The starting design is a 122-residue nanobody modelled against a Myb/SANT-like domain-containing protein from Aphanomyces astaci, where it sits on a mostly helical patch. Every structure and every effect on binding described here is computed, not measured.

Target sequence: MVLDAATPKAKAGKRKEKKASSETKRSVRWCDESVATLFRLRYDSHLAKRFESKNNAEKKTAYVMLAAELSVAMESDYSVAQVQDKVRKFDFVV

Starting design: EVQVVESGGGLVQPGGSLRLSCAASGFSSSSYIIIIGWYRQAPGNQHERVAIITLNGSATYPDSVKGRFTISRDNAKNTGYLQMNSLKSEDTAVYYCATLIRDSRGDDYPYWGQGTQVTVSS

Folding the sequences together gives this model.
Amino acid sequence: MVLDAATPKAKAGKRKEKKASSETKRSVRWCDESVATLFRLRYDSHLAKRFESKNNAEKKTAYVMLAAELSVAMESDYSVAQVQDKVRKFDFVV
Amino acid sequence: EVQVVESGGGLVQPGGSLRLSCAASGFSSSSYIIIIGWYRQAPGNQHERVAIITLNGSATYPDSVKGRFTISRDNAKNTGYLQMNSLKSEDTAVYYCATLIRDSRGDDYPYWGQGTQVTVSS
Repeated sequence: MVLDAATPKAKAGKRKEKKASSETKRSVRWCDESVATLFRLRYDSHLAKRFESKNNAEKKTAYVMLAAELSVAMESDYSVAQVQDKVRKFDFVV
Repeated sequence: EVQVVESGGGLVQPGGSLRLSCAASGFSSSSYIIIIGWYRQAPGNQHERVAIITLNGSATYPDSVKGRFTISRDNAKNTGYLQMNSLKSEDTAVYYCATLIRDSRGDDYPYWGQGTQVTVSS
């Protein structure tokens, strides 16, 4: 019920200091728009129904698709782990 | 000591309306609410999302309440609202406000209240 919020995380307005392009190695930061887009895709798109499955493999696939669609929409590389973590934090409330 | 407190629940006849409020407090001025949502749970059922609104004002609803419920937020007051119209007996539940609050480090944390009972009965 009560969540422990002590998570160390590097943040920062890091700029694109080098553009050899294939080396986006760090997790992309969440911003207001990417969180809004994430939850729209999760709940108000063709993906919403997939998350109702009781099949763990289907839920994993749904998270893969969600990360891919978010990454296209934001033109940034959001990982499956990032997306799963963000959604589950909010879905797990209550 | 973040607090999220719901209010506005009660007993109402079918077809009636209620407006729920969700007040969030106890976080620093550098923190802010990214998402406000309303969930509900009736005895014996799983929690059901009934509305989510993001900071930019985008709102989503499941088909069961779409067109009858409207979520809104007043960011200056750190308060969310759920206007519930055309209420049905199936809307009877405890309604919980959930928030995702961004702290000064850029991390997002969920907080939710104790719930407010809504009973729709003739």

Residues are numbered sequentially along each chain, not by an antibody scheme. The binder's I35, Y39, I52, A98 and L100 gather around target F90, and I35 also reaches target V35 and F39. In CDR1, Y32 hydrogen-bonds to target D32 and I34 rests on target V35. CDR2 sets T54, L55 and T60 against target A36, D32 and D44, respectively. D108 in CDR3 forms a salt bridge with target K86 and a backbone hydrogen bond to target K89, while framework side chains cover target Y43 and V94. This design is the first baseline.

The swap Y109I leaves predicted binding about the same. Neither side chain at this CDR3 position keeps a steady hold on the target, and binder D108 loses its backbone hydrogen bond to target K89 at no evident cost. The swap is not kept.

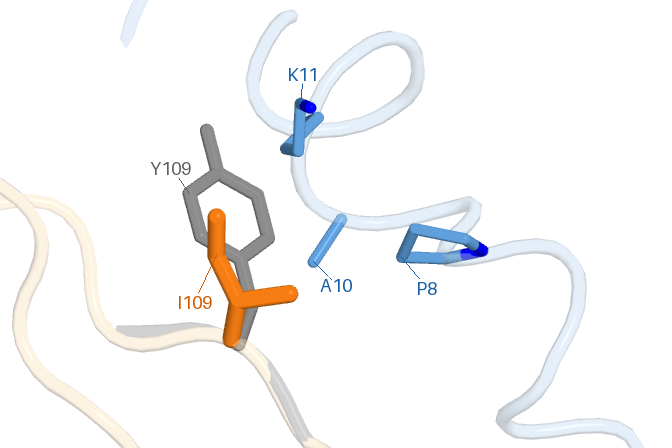
Y109I near target P8, A10 and K11, with the old side chain in gray, the new one in orange and target residues in blue. Dashes in these pictures mark polar contacts in a single prediction; only those that persist from model to model count as bonds in the text.

R105Y, also in CDR3, ranks level with the baseline and is set aside. Neither arginine nor tyrosine finds a lasting partner, which may be why trading a charge for a ring matters so little.

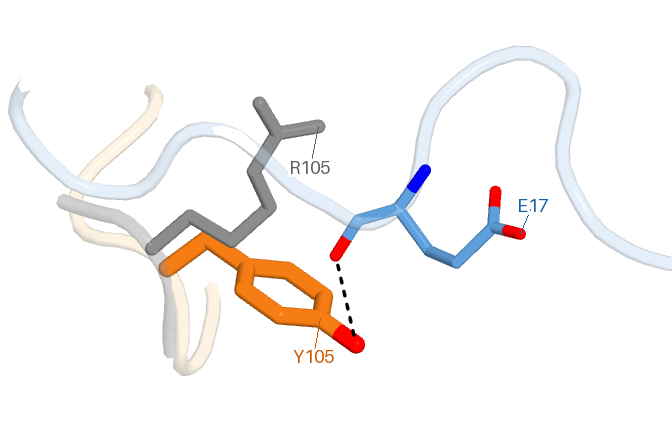
R105Y, with target E17.

With T99N, the ranking again hardly moves. The pose shifts, but asparagine only grazes target F90 from this CDR3 position, as threonine does, and the baseline stands.

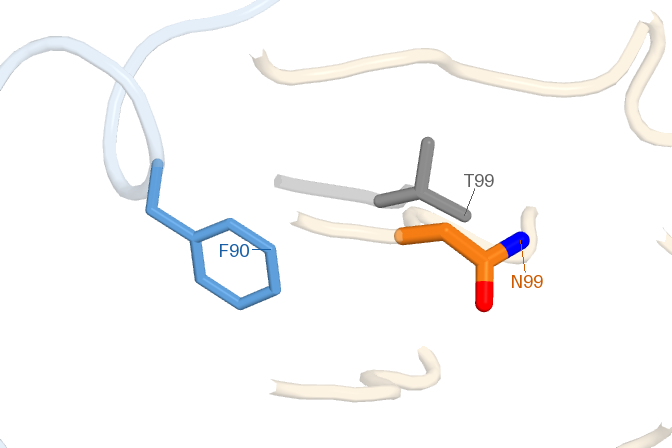
T99N beside target F90.

The design combining L55A, N56G and D107N underperforms in silico. In the baseline, binder L55 lies against target D32, N56 brushes target A36, and D107 has no stable contact. Trimming two CDR2 side chains may remove useful packing, but the new complex cannot be placed reliably, so no single swap can be blamed. None is retained.

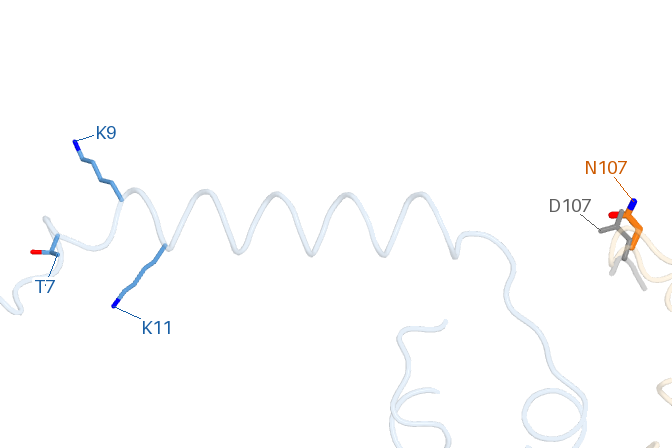
D107N, with target T7, K9 and K11.

Together, Y32R, I52W and L100Y bring a large predicted loss and are dropped. The original residues supply a hydrogen bond to target D32 and close packing around target Y43 and F90. Bulkier rings may crowd that aromatic patch, though the new pose is too uncertain to confirm this.

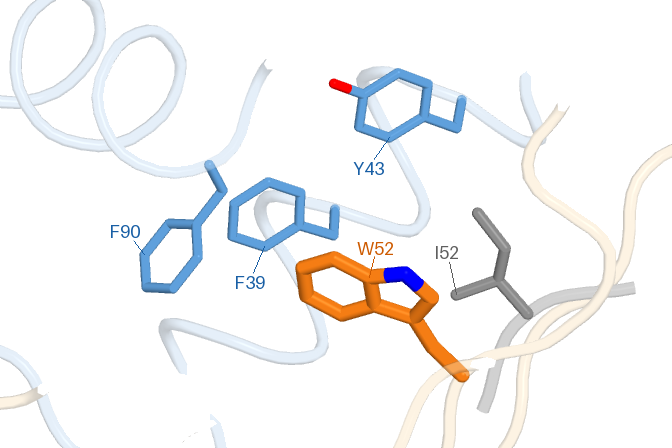
I52W, with target F39, Y43 and F90.

Y109L makes no appreciable difference to predicted binding, and the baseline stays. Leucine, like tyrosine and isoleucine, forms no persistent contact here, suggesting that the position contributes little.

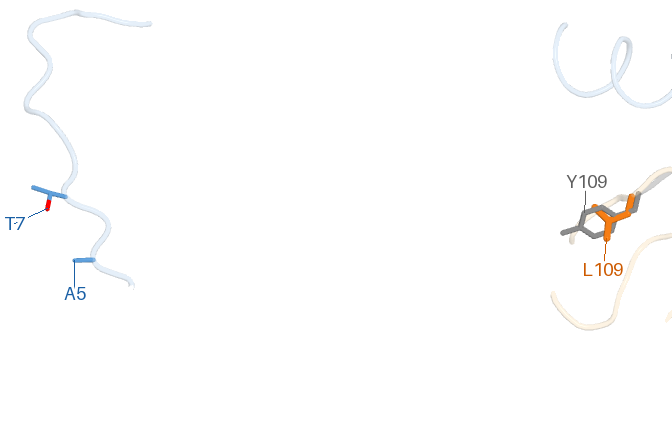
Y109L, with target A5 and T7.

R105S ranks about even with the baseline and is not adopted. The small serine is no more engaged with the target than the long arginine it replaces.

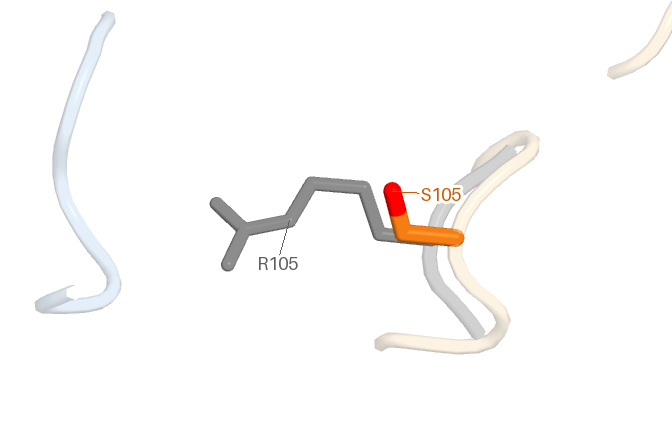
R105S, with no target residue close enough to be drawn.

I34E is predicted to improve binding. The CDR1 glutamate preserves isoleucine's contact with target V35 and adds a salt bridge to target K86. Its methylene groups can lie against the valine while its carboxylate meets the lysine, a plausible source of the gain. As the pose shifts, binder D108 comes to rest against K86 and loses its backbone hydrogen bond to target K89. This design becomes the baseline.

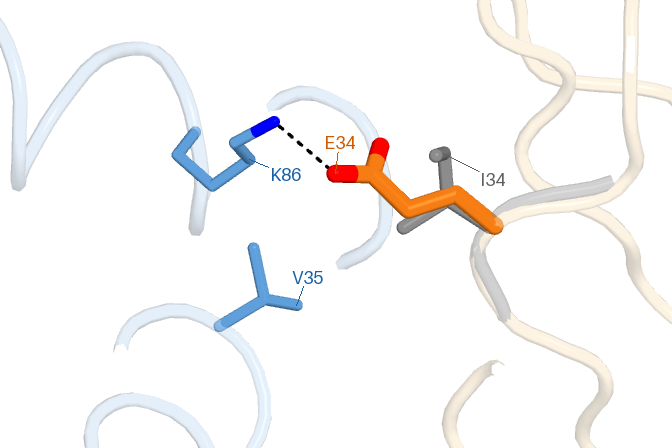
I34E, with target V35 and K86.

Adding N56A, T60I and R105S is predicted to impair binding, so they are not carried forward. Binder I60 reaches target F39 and R40 as well as D44, but A56 gives up a glancing contact with target E33, and the shifted pose loses a salt bridge between binder K66 and target D44. R105S alone is neutral in the starting design, which points tentatively to the CDR2 swaps without separating them.

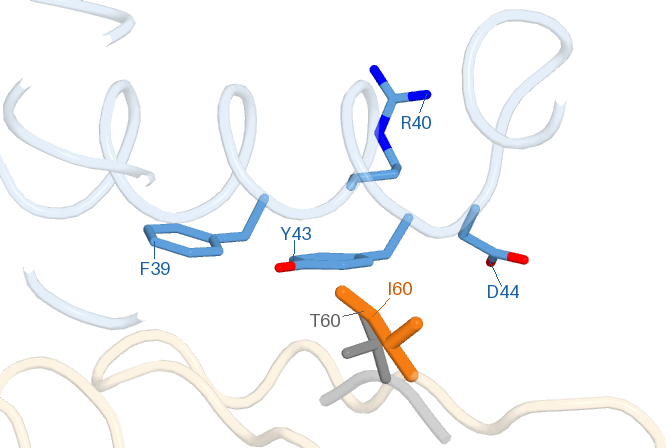
T60I, with target F39, R40, Y43 and D44.

A design with T54L, T60I and L100F ranks far worse, leaving the baseline in place. Binder L54 adds target F39 to its contact with A36, I60 spans target F39, Y43 and D44, and F100 meets target K89 and F90 just as leucine does. The contacts alone do not explain the loss. Three larger side chains may push the binder into a poorer fit, consistent with the shift in pose.

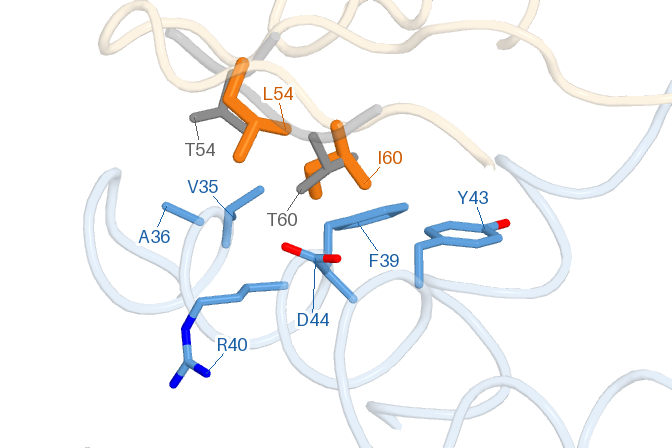
T60I and T54L, with target V35, A36, F39, R40, Y43 and D44.

T60I on its own yields a predicted gain and joins the baseline. Threonine touches only target D44, whereas isoleucine, in an adjusted pose, also reaches target F39 and Y43. A larger nonpolar side chain probably suits those two rings. This suggests that the two preceding losses arise from the accompanying swaps or from their combination with I60.

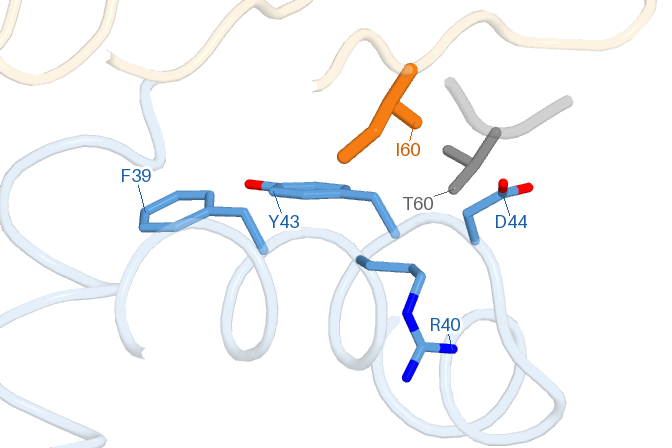
T60I as a single swap, with target F39, R40, Y43 and D44.

The combination of E34L, N56D and S58H outperforms the baseline in silico. Binder L34 gives up the salt bridge to target K86 and nestles against target D32 and V35, while D56 only skims target A36. Where serine at 58 scarcely reaches A36, histidine lies along target R40 and hydrogen-bonds to target D44.

The pose moves as well. Binder Y32 gains packing and a hydrogen bond with target D32, and A98 meets target F90. In exchange, binder I60 leaves target F39, R102 loses a hydrogen bond to the backbone of target W30, and D108 no longer packs against target K86. The histidine's new contacts are an attractive explanation, but no design isolates them. All three swaps enter the baseline.

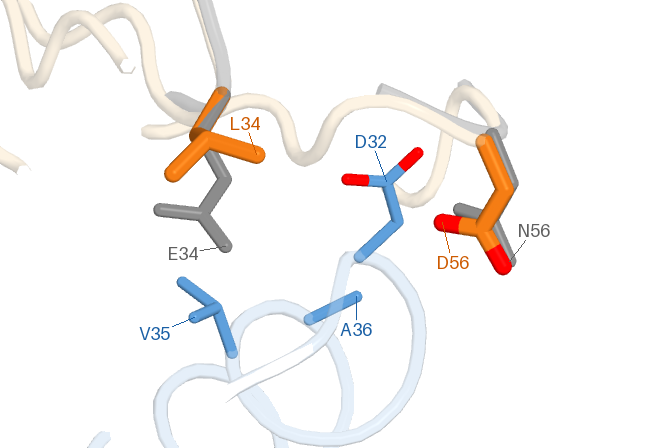
E34L and N56D, with target D32, V35 and A36.

L34A, I52D and R105M are predicted to diminish binding sharply and are discarded. Alanine at 34 loses hold of target D32 and V35, and aspartate at 52 touches target F39 in place of Y43 and F90. Position 105 remains unengaged. In the altered pose, binder Y39 and A98 also leave target F90 and I35 leaves target V35, despite fresh contacts to target F39 and V35 from other residues. Placing a charge among aromatic rings and shortening a packing side chain could both contribute.

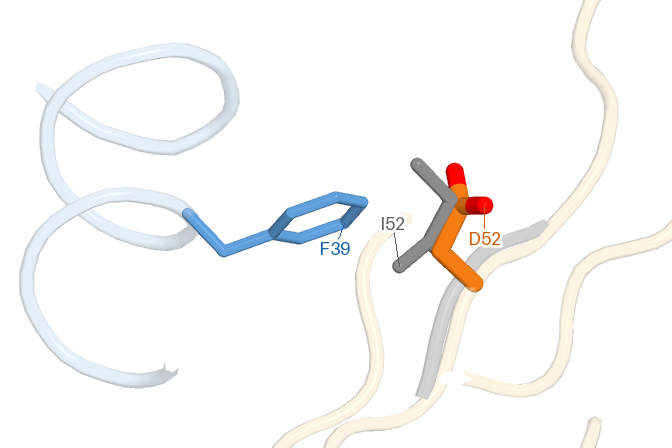
I52D beside target F39.

For Y111L, the prediction is essentially unchanged. Leucine reaches target K11 from a CDR3 position where tyrosine has no steady partner, and the pose shifts so that binder R102 regains its hydrogen bond to the backbone of target W30. These additions bring no clear computed benefit, and the baseline keeps tyrosine.

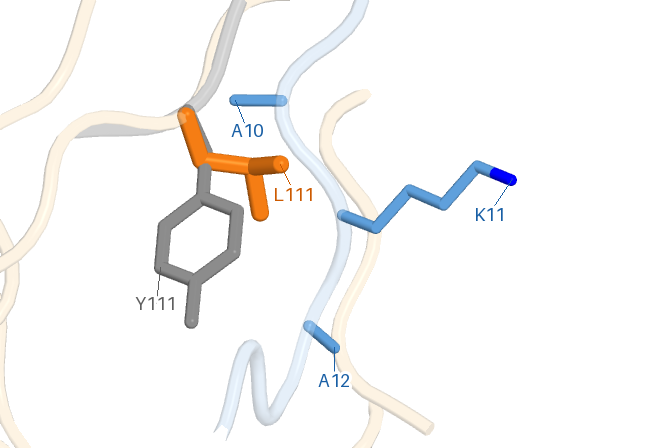
Y111L, with target A10, K11 and A12.

D108E produces a large predicted loss, so aspartate stays. Both acids form the salt bridge to target K86 and the backbone hydrogen bond to target K89, so these contacts do not account for the result. The pose does shift, and accommodating one extra methylene may compromise the fit elsewhere.

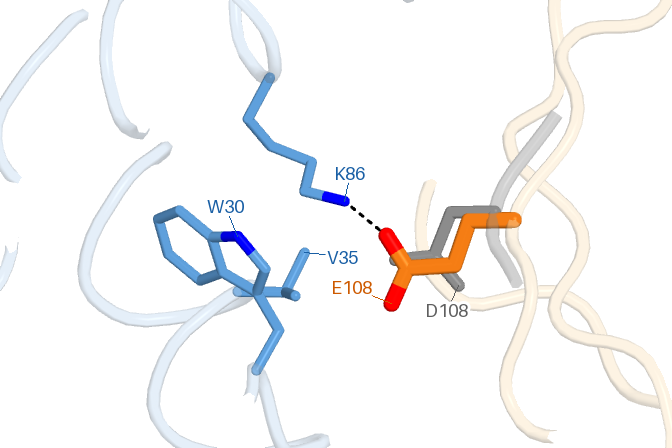
D108E, with target W30, V35 and K86.

With T54L, L55E and L100F, the design ranks worse and is not kept. Binder E55 brings a negative charge close to target D32, where leucine packs without repulsion. L54 extends to target R40, F100 adds target K86 and K89, and Y109 also meets K89. However, the shifted pose takes binder L34 and I35 off target V35, and binder Y39 off target F90. Charge repulsion and excess bulk are both plausible causes.

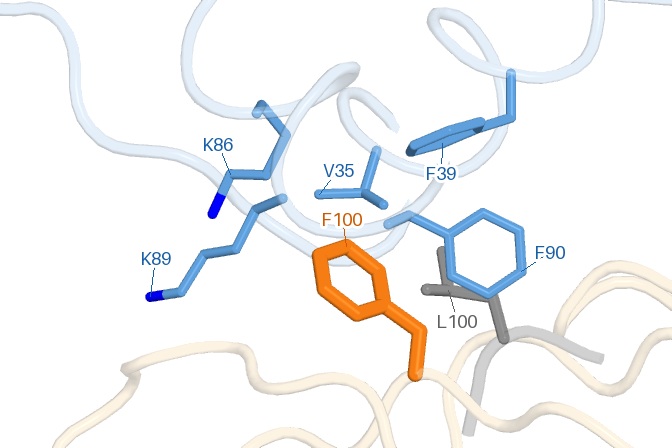
L100F, with target V35, F39, K86, K89 and F90.

The best design overall is the baseline established by E34L, N56D and S58H. It differs from the start by I34L, N56D, S58H and T60I, ranks far better in silico, and has a confidently predicted interface.

Final design: EVQVVESGGGLVQPGGSLRLSCAASGFSSSSYILIIGWYRQAPGNQHERVAIITLDGHAIYPDSVKGRFTISRDNAKNTGYLQMNSLKSEDTAVYYCATLIRDSRGDDYPYWGQGTQVTVSS

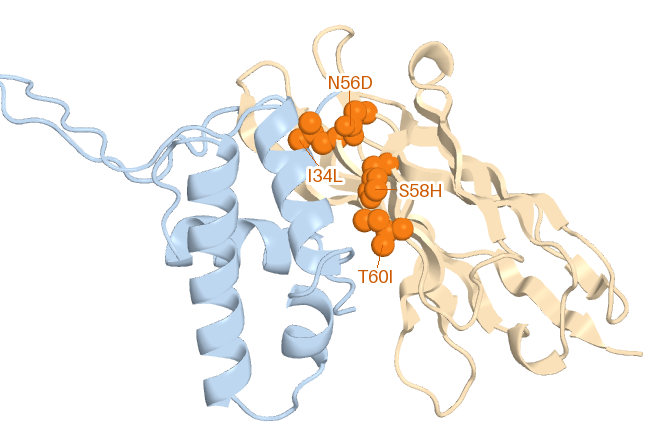
The whole final complex, with the target in pale blue, the binder in pale orange and the side chains that differ from the start as orange spheres.

For this target, the predictions favor a closely fitted nonpolar surface over V35, F39, Y43 and F90. The binder supplies it with aliphatic side chains at 34, 35, 52, 60, 98 and 100, supported by framework aromatics against target F90 and F92. Isoleucine at 60 is backed by a single swap. Position 34 accommodates either a glutamate that reaches target K86 or, alongside D56 and H58, a leucine. Around this core, the favored design pairs binder Y32 and R102 with target D32, H58 with target R40 and D44, and the short acid D108 with target K86. The swaps tested singly at binder 99, 105, 109 and 111 offer little.

The predictions argue directly against lengthening D108 to glutamate. On the less specific evidence of combined swaps, they also disfavor a charge or a large ring at binder position 52, aromatics at 100, leucine at 54, an acid at 55 facing target D32, and very small side chains at 34, 55 and 56.